# Designing a minibinder for a putative tRNA methyltransferase

The target is a putative tRNA (cytidine(34)-2'-O)-methyltransferase from an Acholeplasmataceae bacterium.

Target sequence: MARNNIVLYQPEIPQNVGNIMRTAFAGGAVLHMIEPLGFSLASRYLRRSGVNYIDQVEYRLYCDLDEFFRENPGGEYFFLTRYGERMFYEGELADTGKDYYFIFGRESTGIPKEILNAHLDRCIRLPMSASVRALNLSNTVAIVLYEALRQQGYLGLSRQEPDNFKGSNYLRE

Starting binder: QDEDGYDIYTAEYVFDDPDKPLDVTMTFFENPEDEDKDKLILTINGEVREFGSDQVFEGFQIFDDVINFGADALDQ

Backbone model:
């Protein structure tokens, strides 16, 4: 079964990380964060943004990107950057025997140029209006994760309102 | 960490555009022993804004908006 991984390089804004924790938990992804962060993980601003998901999402911390790669070898790595020449949907993400890693940069400055330059064939972008500099990090993560999930058939995720909530017949009642 | 017990986090974004230049610095001062002392300072094109502990969330959001949409986000 394919495993999707969200990798945040030096995230700066606790609200974005909290939203991403929710997205990762909902989509069954593992979250990886490369230090330094722009806030403490004990911060109330992160806890407020993450609600109850901070204790439920699987996440890991790394002191640098080199440690991340040493601990996570053999994956399919993609770098999200506005400078990518391939679109996020052009990757073949459907193979259920692979681990996929989507690497996102700082909200302010993105992924450092020297890192992107070393991985040019793995840089991908979202198509967007020429009038927009960037989308919010948490929105970009959600779009990319759910495109990967779409290609993979949403395996392991519920496609109906679960019976432990309102159930699939709620609208017809 | 300074002598007042702050953990200090800084982010900076510079966009050198002849029509709409942007120079933003965000400094977040987090006090793990007294959350009422938390503060955040934004400097946007030389204009300084300080956000006390009850406004730190707003400060983060303004930084995010400005780096995504430019200084025009301040008029929204």
């Amino acid at each position: 079964m394919a495993r999707n991984n969200i990798v945040l390089y030096q995230p700066e804004i606790p609200q974005n990380v909290g939203n991403i924790m929710r997205t990762a938990f909902a989509g069954g992804a593992v979250l990886h964060m490369i230090e330094p962060l722009g806030f403490s993980l004990a911060s109330r601003y992160l806890r407020r943004s993450g609600v109850n998901y901070i204790d439920q999402v699987e996440y890991r911390l790394y002191c640098d990107l080199d440690e991340f790669f040493r601990e996570n070898p053999g994956g399919e790595y993609f770098f999200l950057t506005r400078y990518g020449e391939r679109m996020f949907y052009e990757g073949e993400l459907a193979d259920t025997g692979k681990d996929y890693y989507f690497i996102f940069g700082r909200e302010s400055t993105g992924i450092p140029k020297e890192i992107l330059n070393a991985h040019l064939d793995r840089c991908i972008r979202l198509p967007m209006s020429a009038s927009v500099r960037a989308l919010n990090l948490s929105n970009t993560v959600a779009i990319v994760l759910y495109e990967a999930l779409r290609q993979q058939g949403y395996l392991g995720l519920s496609r109906q309102e679960p019976d432990n909530f309102k159930g699939s017949n709620y609208l017809r009642e | 960490q300074d002598e007042d017990g702050y953990d200090i986090y800084t982010a900076e974004y510079v966009f050198d555009d002849p029509d709409k230049p942007l120079d933003v610095t965000m400094t977040f001062f987090e006090n793990p022993e007294d959350e009422d002392k938390d503060k955040l300072i934004l400097t946007i094109n030389g204009e300084v804004r300080e956000f006390g502990s009850d406004q730190v969330f707003e400060g983060f959001q303004i930084f995010d908006d400005v780096i995504n949409f430019g200084a025009d986000a301040l008029d929204q």

Nothing here was tested at the bench: every structure and every change in binding is a model's prediction.

## The second strand and the following loop

Problem: What does E30H do in the binder's second strand?

Solution: Computed binding goes down. Glu30 hydrogen-bonds to the target's Ser43 and the backbone of Ser40, while histidine only grazes them. A flexible carboxylate probably meets these donors more easily than a ring can.

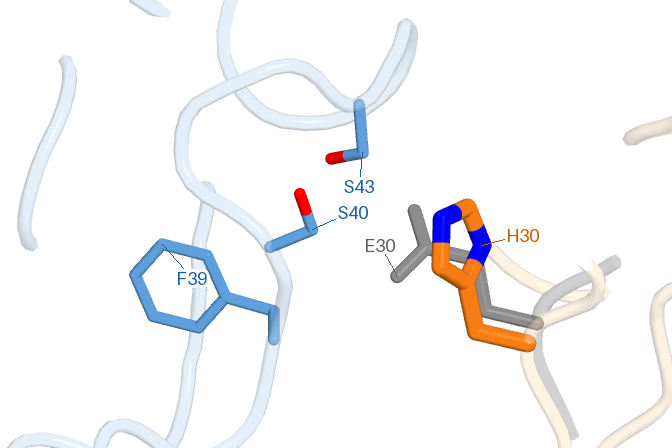
E30H beside target Phe39, Ser40 and Ser43, with the old side chain gray, the new one orange and the target's residues blue. Each close-up shows one of several predicted models, with close polar atoms joined by dashes; some don't hold up in repeat predictions, and the text doesn't count them.

Problem: How does E30G fare at the same position?

Solution: It underperforms in silico. Glycine gives up both hydrogen bonds and makes no lasting target contact, which suggests that the trouble with histidine goes beyond bulk.

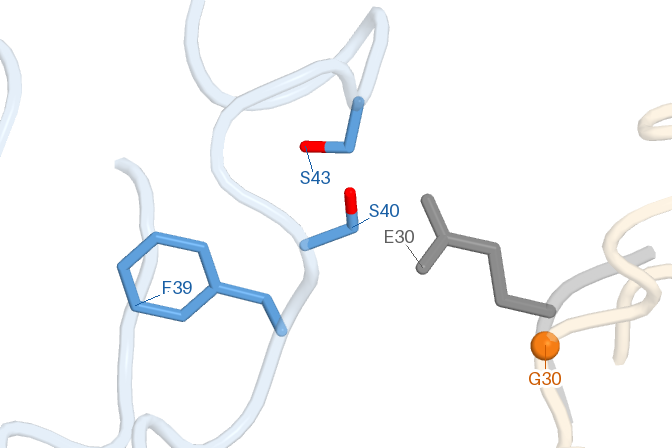
E30G with target Phe39, Ser40 and Ser43.

Problem: What happens with D38L, in the binder's loop?

Solution: The swap is computed to be unfavorable. Asp38 forms a salt bridge with the target's Arg44 and both hydrogen-bonds to and rests against its Tyr45. Leucine merely brushes Arg44. Though similar in shape, it lacks the charge and oxygens this spot appears to need.

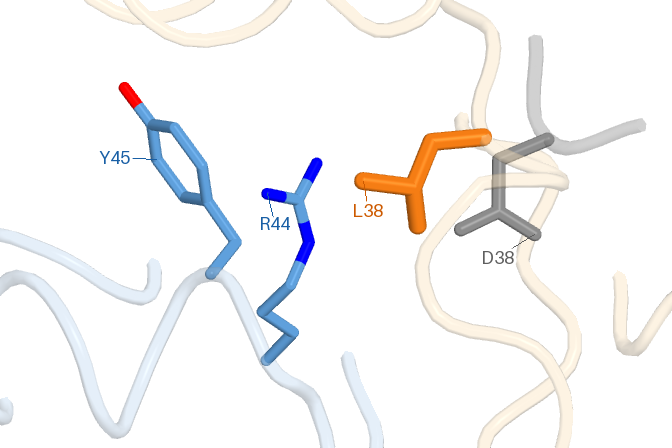
D38L near target Arg44 and Tyr45.

## The helix and the first strand

Problem: What follows from N68R, in the binder's helix?

Solution: Computed binding goes down sharply. Asn68 lies lightly against the target loop from Arg133 to Asn136. With arginine, the binder cannot be placed reliably, so there are no new contacts to interpret. The long, charged side chain may simply not fit.

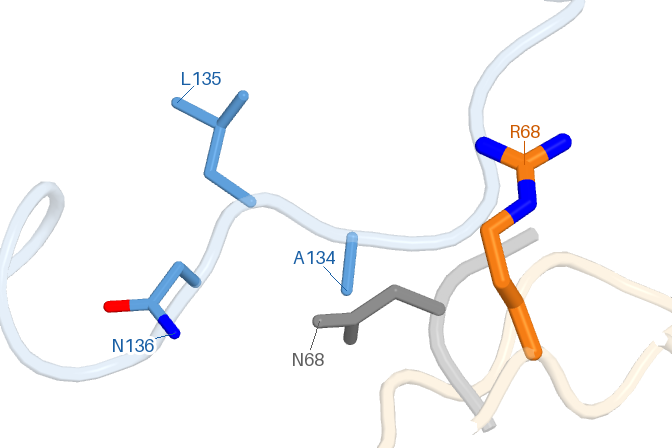
N68R laid onto the earlier design's pose, with target Ala134, Leu135 and Asn136.

Problem: How does the first strand respond to A11R?

Solution: The variant underperforms in silico. Ala11 sits against the target's Glu12. Arginine keeps that contact, adding a salt bridge to Glu12 and hydrogen bonds to the target backbone at Pro36 and Leu37. These gains leave the result unexplained, though burying charged groups can cost more than pairing them repays.

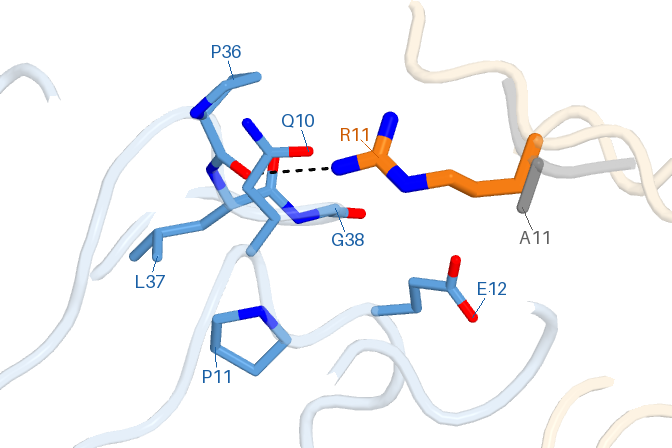
A11R among target Glu12, Pro36 and Leu37.

Problem: What is the effect of I67A in the helix?

Solution: It is computed to be favorable and becomes the working design. Ile67 leans on the target's Glu107 and Ser108, which alanine scarcely reaches. Elsewhere, binder Tyr9 gains a hydrogen bond to the target's Ser40 backbone, and binder Glu30 trades its own bond there for one to the Arg44 backbone. Removing a stiff, branched side chain may let the binder settle differently.

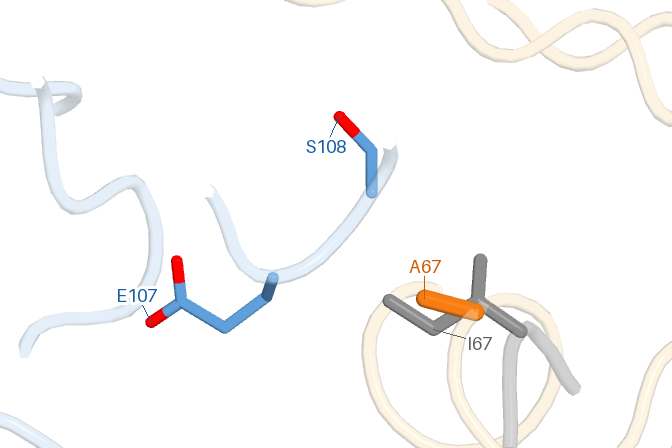
I67A opposite target Glu107 and Ser108.

Problem: On this background, what does N68W do?

Solution: Computed binding goes down steeply. Tryptophan presses on the target's Ala134 and Asn136, which asparagine only skims, but the binder shifts and its Asp38 stops resting against the target's Tyr45. As with arginine, the site seems short of room.

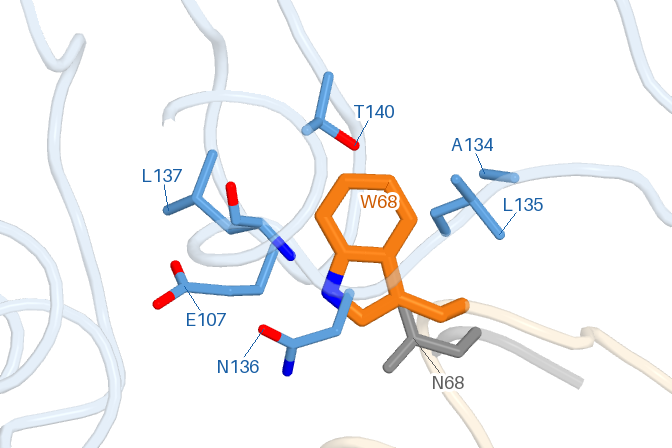
N68W with target Ala134, Leu135 and Asn136.

Problem: Where does F57G, also in the helix, leave the design?

Solution: It outperforms in silico and is carried forward. Phe57 lies against the target's Gln15, Tyr45 and Arg48, with a backbone hydrogen bond to Gln15; glycine keeps only a faint touch on Gln15. Further along, binder Phe63 reaches the target's Glu12, and binder Asn68 gains contact with Ala134 and a backbone-to-backbone hydrogen bond with Arg133. Perhaps the ring was holding the helix away from a better seat.

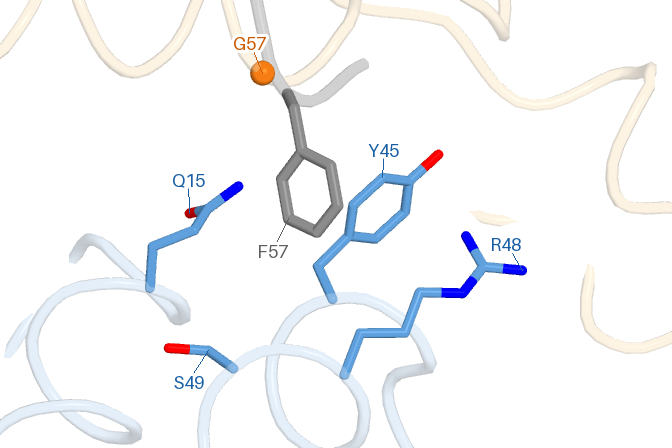
F57G near target Gln15, Tyr45 and Arg48.

Problem: What comes of the helix swaps V56M+F63Y?

Solution: Computed binding is essentially level, and the working design stays. Methionine meets the target's Tyr45 as valine does. Tyrosine preserves phenylalanine's contacts with target Glu12, Ile13 and Ser108 and adds a hydrogen bond to Glu12, while binder Asp64 loses one to target Asn16. Gains and losses may cancel.

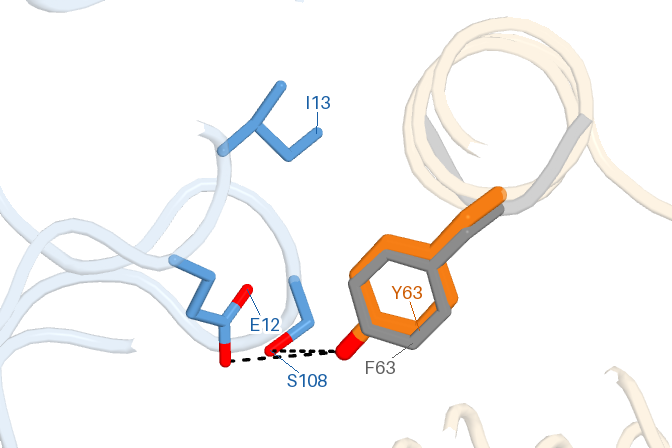
F63Y with target Glu12, Ile13 and Ser108.

## The strands, the loop and the helix together

Problem: How does E30A+N68K, spanning strand and helix, compare?

Solution: The pair is computed to be strongly unfavorable. By now Glu30 hydrogen-bonds to the target's Ser43 and Arg44 backbone, forms a salt bridge with Arg44 and touches Tyr45; alanine does none of this. Lysine finds the target's Glu107 backbone and Leu135 but forfeits Asn68's backbone bonds to Arg133 and Ala134. Either swap could be responsible.

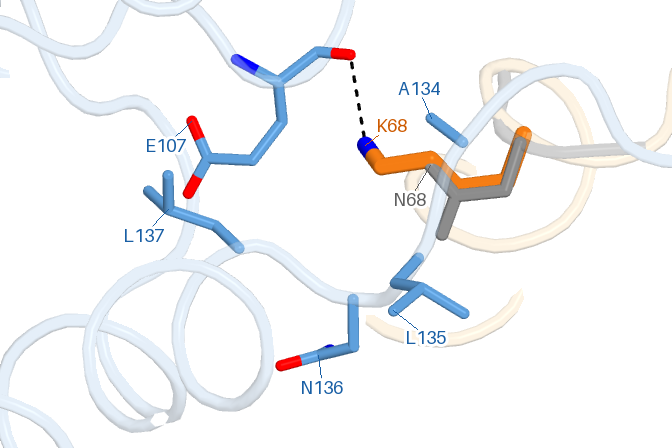
N68K beside target Glu107, Ala134 and Leu135.

Problem: What about E30R alone?

Solution: This step underperforms in silico by a wide margin. Arginine touches the target's Ser40 but loses glutamate's bonds to Ser43 and Arg44, and binder Asn31 loses its backbone bond to Arg44 too. A positive charge probably suits that arginine poorly, and like histidine and glycine it offers no substitute for the carboxylate.

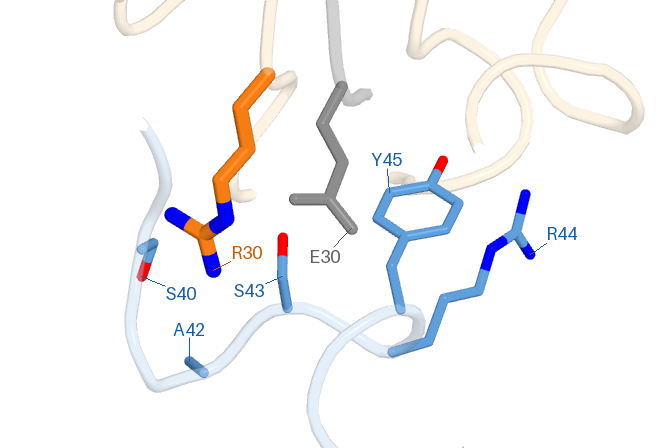
E30R with target Ser40, Ser43, Arg44 and Tyr45.

Problem: What results from F15Y+F28G, one swap in each strand?

Solution: Computed binding goes down a long way. Phe15 rests on the target's Arg133, which tyrosine hardly reaches. Phe28 covers the target's Tyr45, while glycine makes no stable contact, and binder Glu30 loses its salt bridge to target Arg44. Glycine may also loosen the strand, but this step cannot separate the swaps.

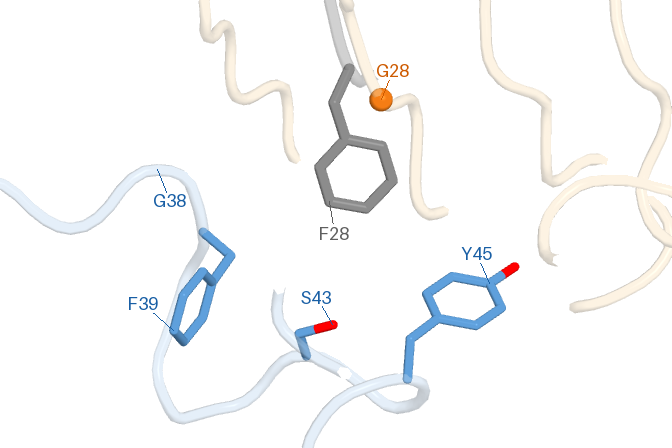
F28G near target Phe39, Ser43 and Tyr45.

Problem: How does the loop take E35M?

Solution: It is computed to be unfavorable. Glu35 lies along the target's Arg44 and now forms a salt bridge with Arg48. Methionine stays against Arg44 and bonds to it through the backbone, but cannot pair with Arg48. This arginine-rich patch seems to prefer an acid.

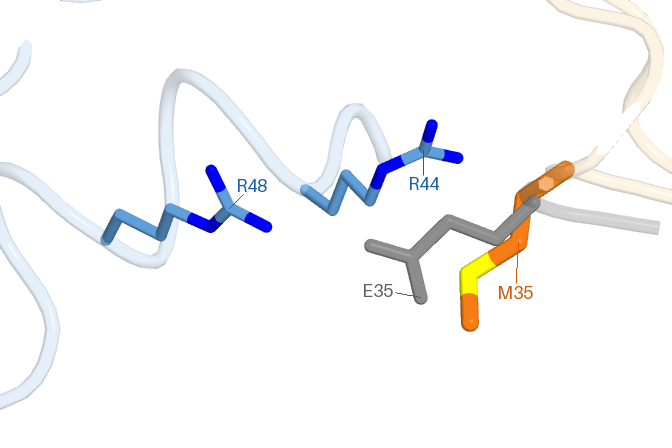
E35M with target Arg44 and Arg48.

Problem: What does E30L+D34W bring to the second strand and loop?

Solution: The variant heavily underperforms in silico. Leucine exchanges Glu30's polar network for glancing contacts with target Ser40, Ser43, Arg44 and Tyr45. Asp34 only brushes the target's Arg44, and tryptophan finds no steady partner. Losing Glu30 is a plausible cause given the single swaps there, though tryptophan may contribute.

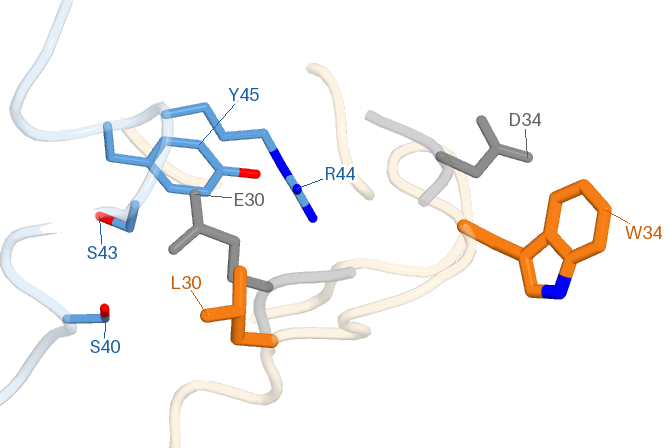
E30L+D34W near target Ser40, Ser43, Arg44 and Tyr45.

Problem: What happens with P32F+A67M, in the loop and helix?

Solution: Computed binding goes up, and the pair joins the working design. Pro32 barely reaches the target's Arg44, whereas phenylalanine spreads over Ser40, Ala42 and Ser43. Methionine keeps Ala67's backbone bond to target Arg133 and restores contact with Glu107 and Ser108, perhaps fitting more easily than isoleucine because it is unbranched. Binder Tyr13 takes over from Phe15 against Arg133. Neither swap can claim the gain alone.

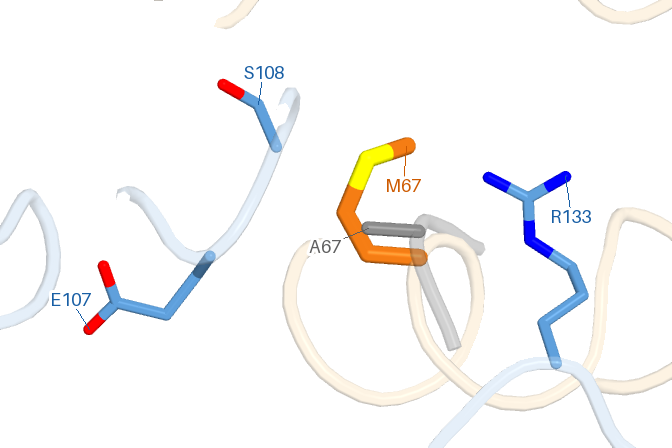
A67M with target Glu107, Ser108 and Arg133.

Problem: How does F32E+N68Q, again in loop and helix, fare?

Solution: It is computed to be unfavorable, so the working design stands. Glutamate gives up the ring's packing and just grazes the target's Ala42. Glutamine keeps the backbone bond to target Arg133 and loses the one to Ala134, while reaching Leu135 and hydrogen-bonding to the Asn136 backbone. The lost packing, the longer amide or both may explain the drop.

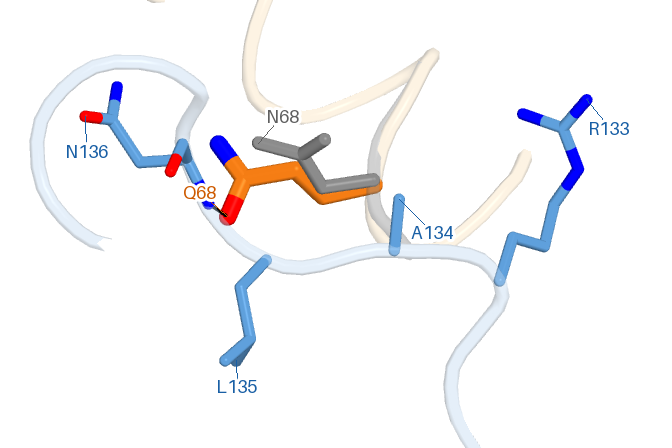
N68Q beside target Arg133, Ala134, Leu135 and Asn136.

## What the target wants

The best design carries P32F+F57G+I67M relative to the start. It far outperforms the starting binder in silico, and its interface is predicted with confidence.

Final binder: QDEDGYDIYTAEYVFDDPDKPLDVTMTFFENFEDEDKDKLILTINGEVREFGSDQVGEGFQIFDDVMNFGADALDQ

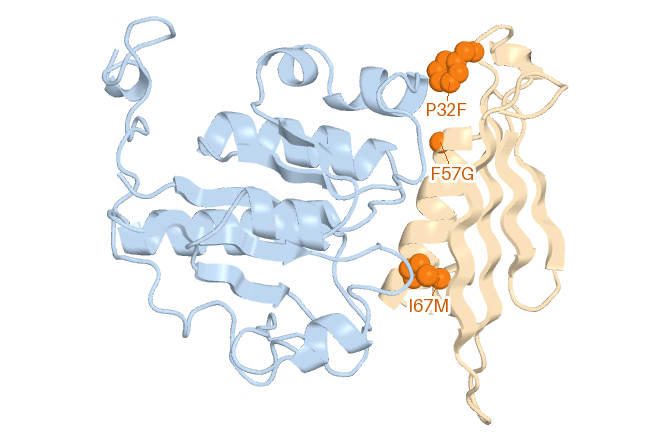
The final complex, with the target pale blue, the binder pale orange and the side chains that differ from the start as orange spheres.

Around the target's Ser43, Arg44, Tyr45 and Arg48, the predictions favor acidic side chains: binder Glu30, Glu35 and Asp38. Every variant replacing one of them has lower computed binding. Binder Phe28 covers Tyr45, and Phe32 covers the patch from Ser40 to Ser43, though the evidence for both rings comes from paired swaps.

Along the helix, the predictions favor glycine over phenylalanine at 57, and alanine or, alongside Phe32, methionine over isoleucine at 67. They favor keeping the compact Asn68, whose backbone pairs with the target's Arg133 and Ala134. Binder Phe60, Phe63 and Asp64 gather around target Ile13, and Tyr9 and Tyr13 hold target Ser40 and Arg133, although none of these is tested singly.

The predictions disfavor removing the three acids, reversing the charge at 30, and placing arginine at 11 or arginine or tryptophan at 68. An extra contact seems to help only when the rest of the binder can stay well seated.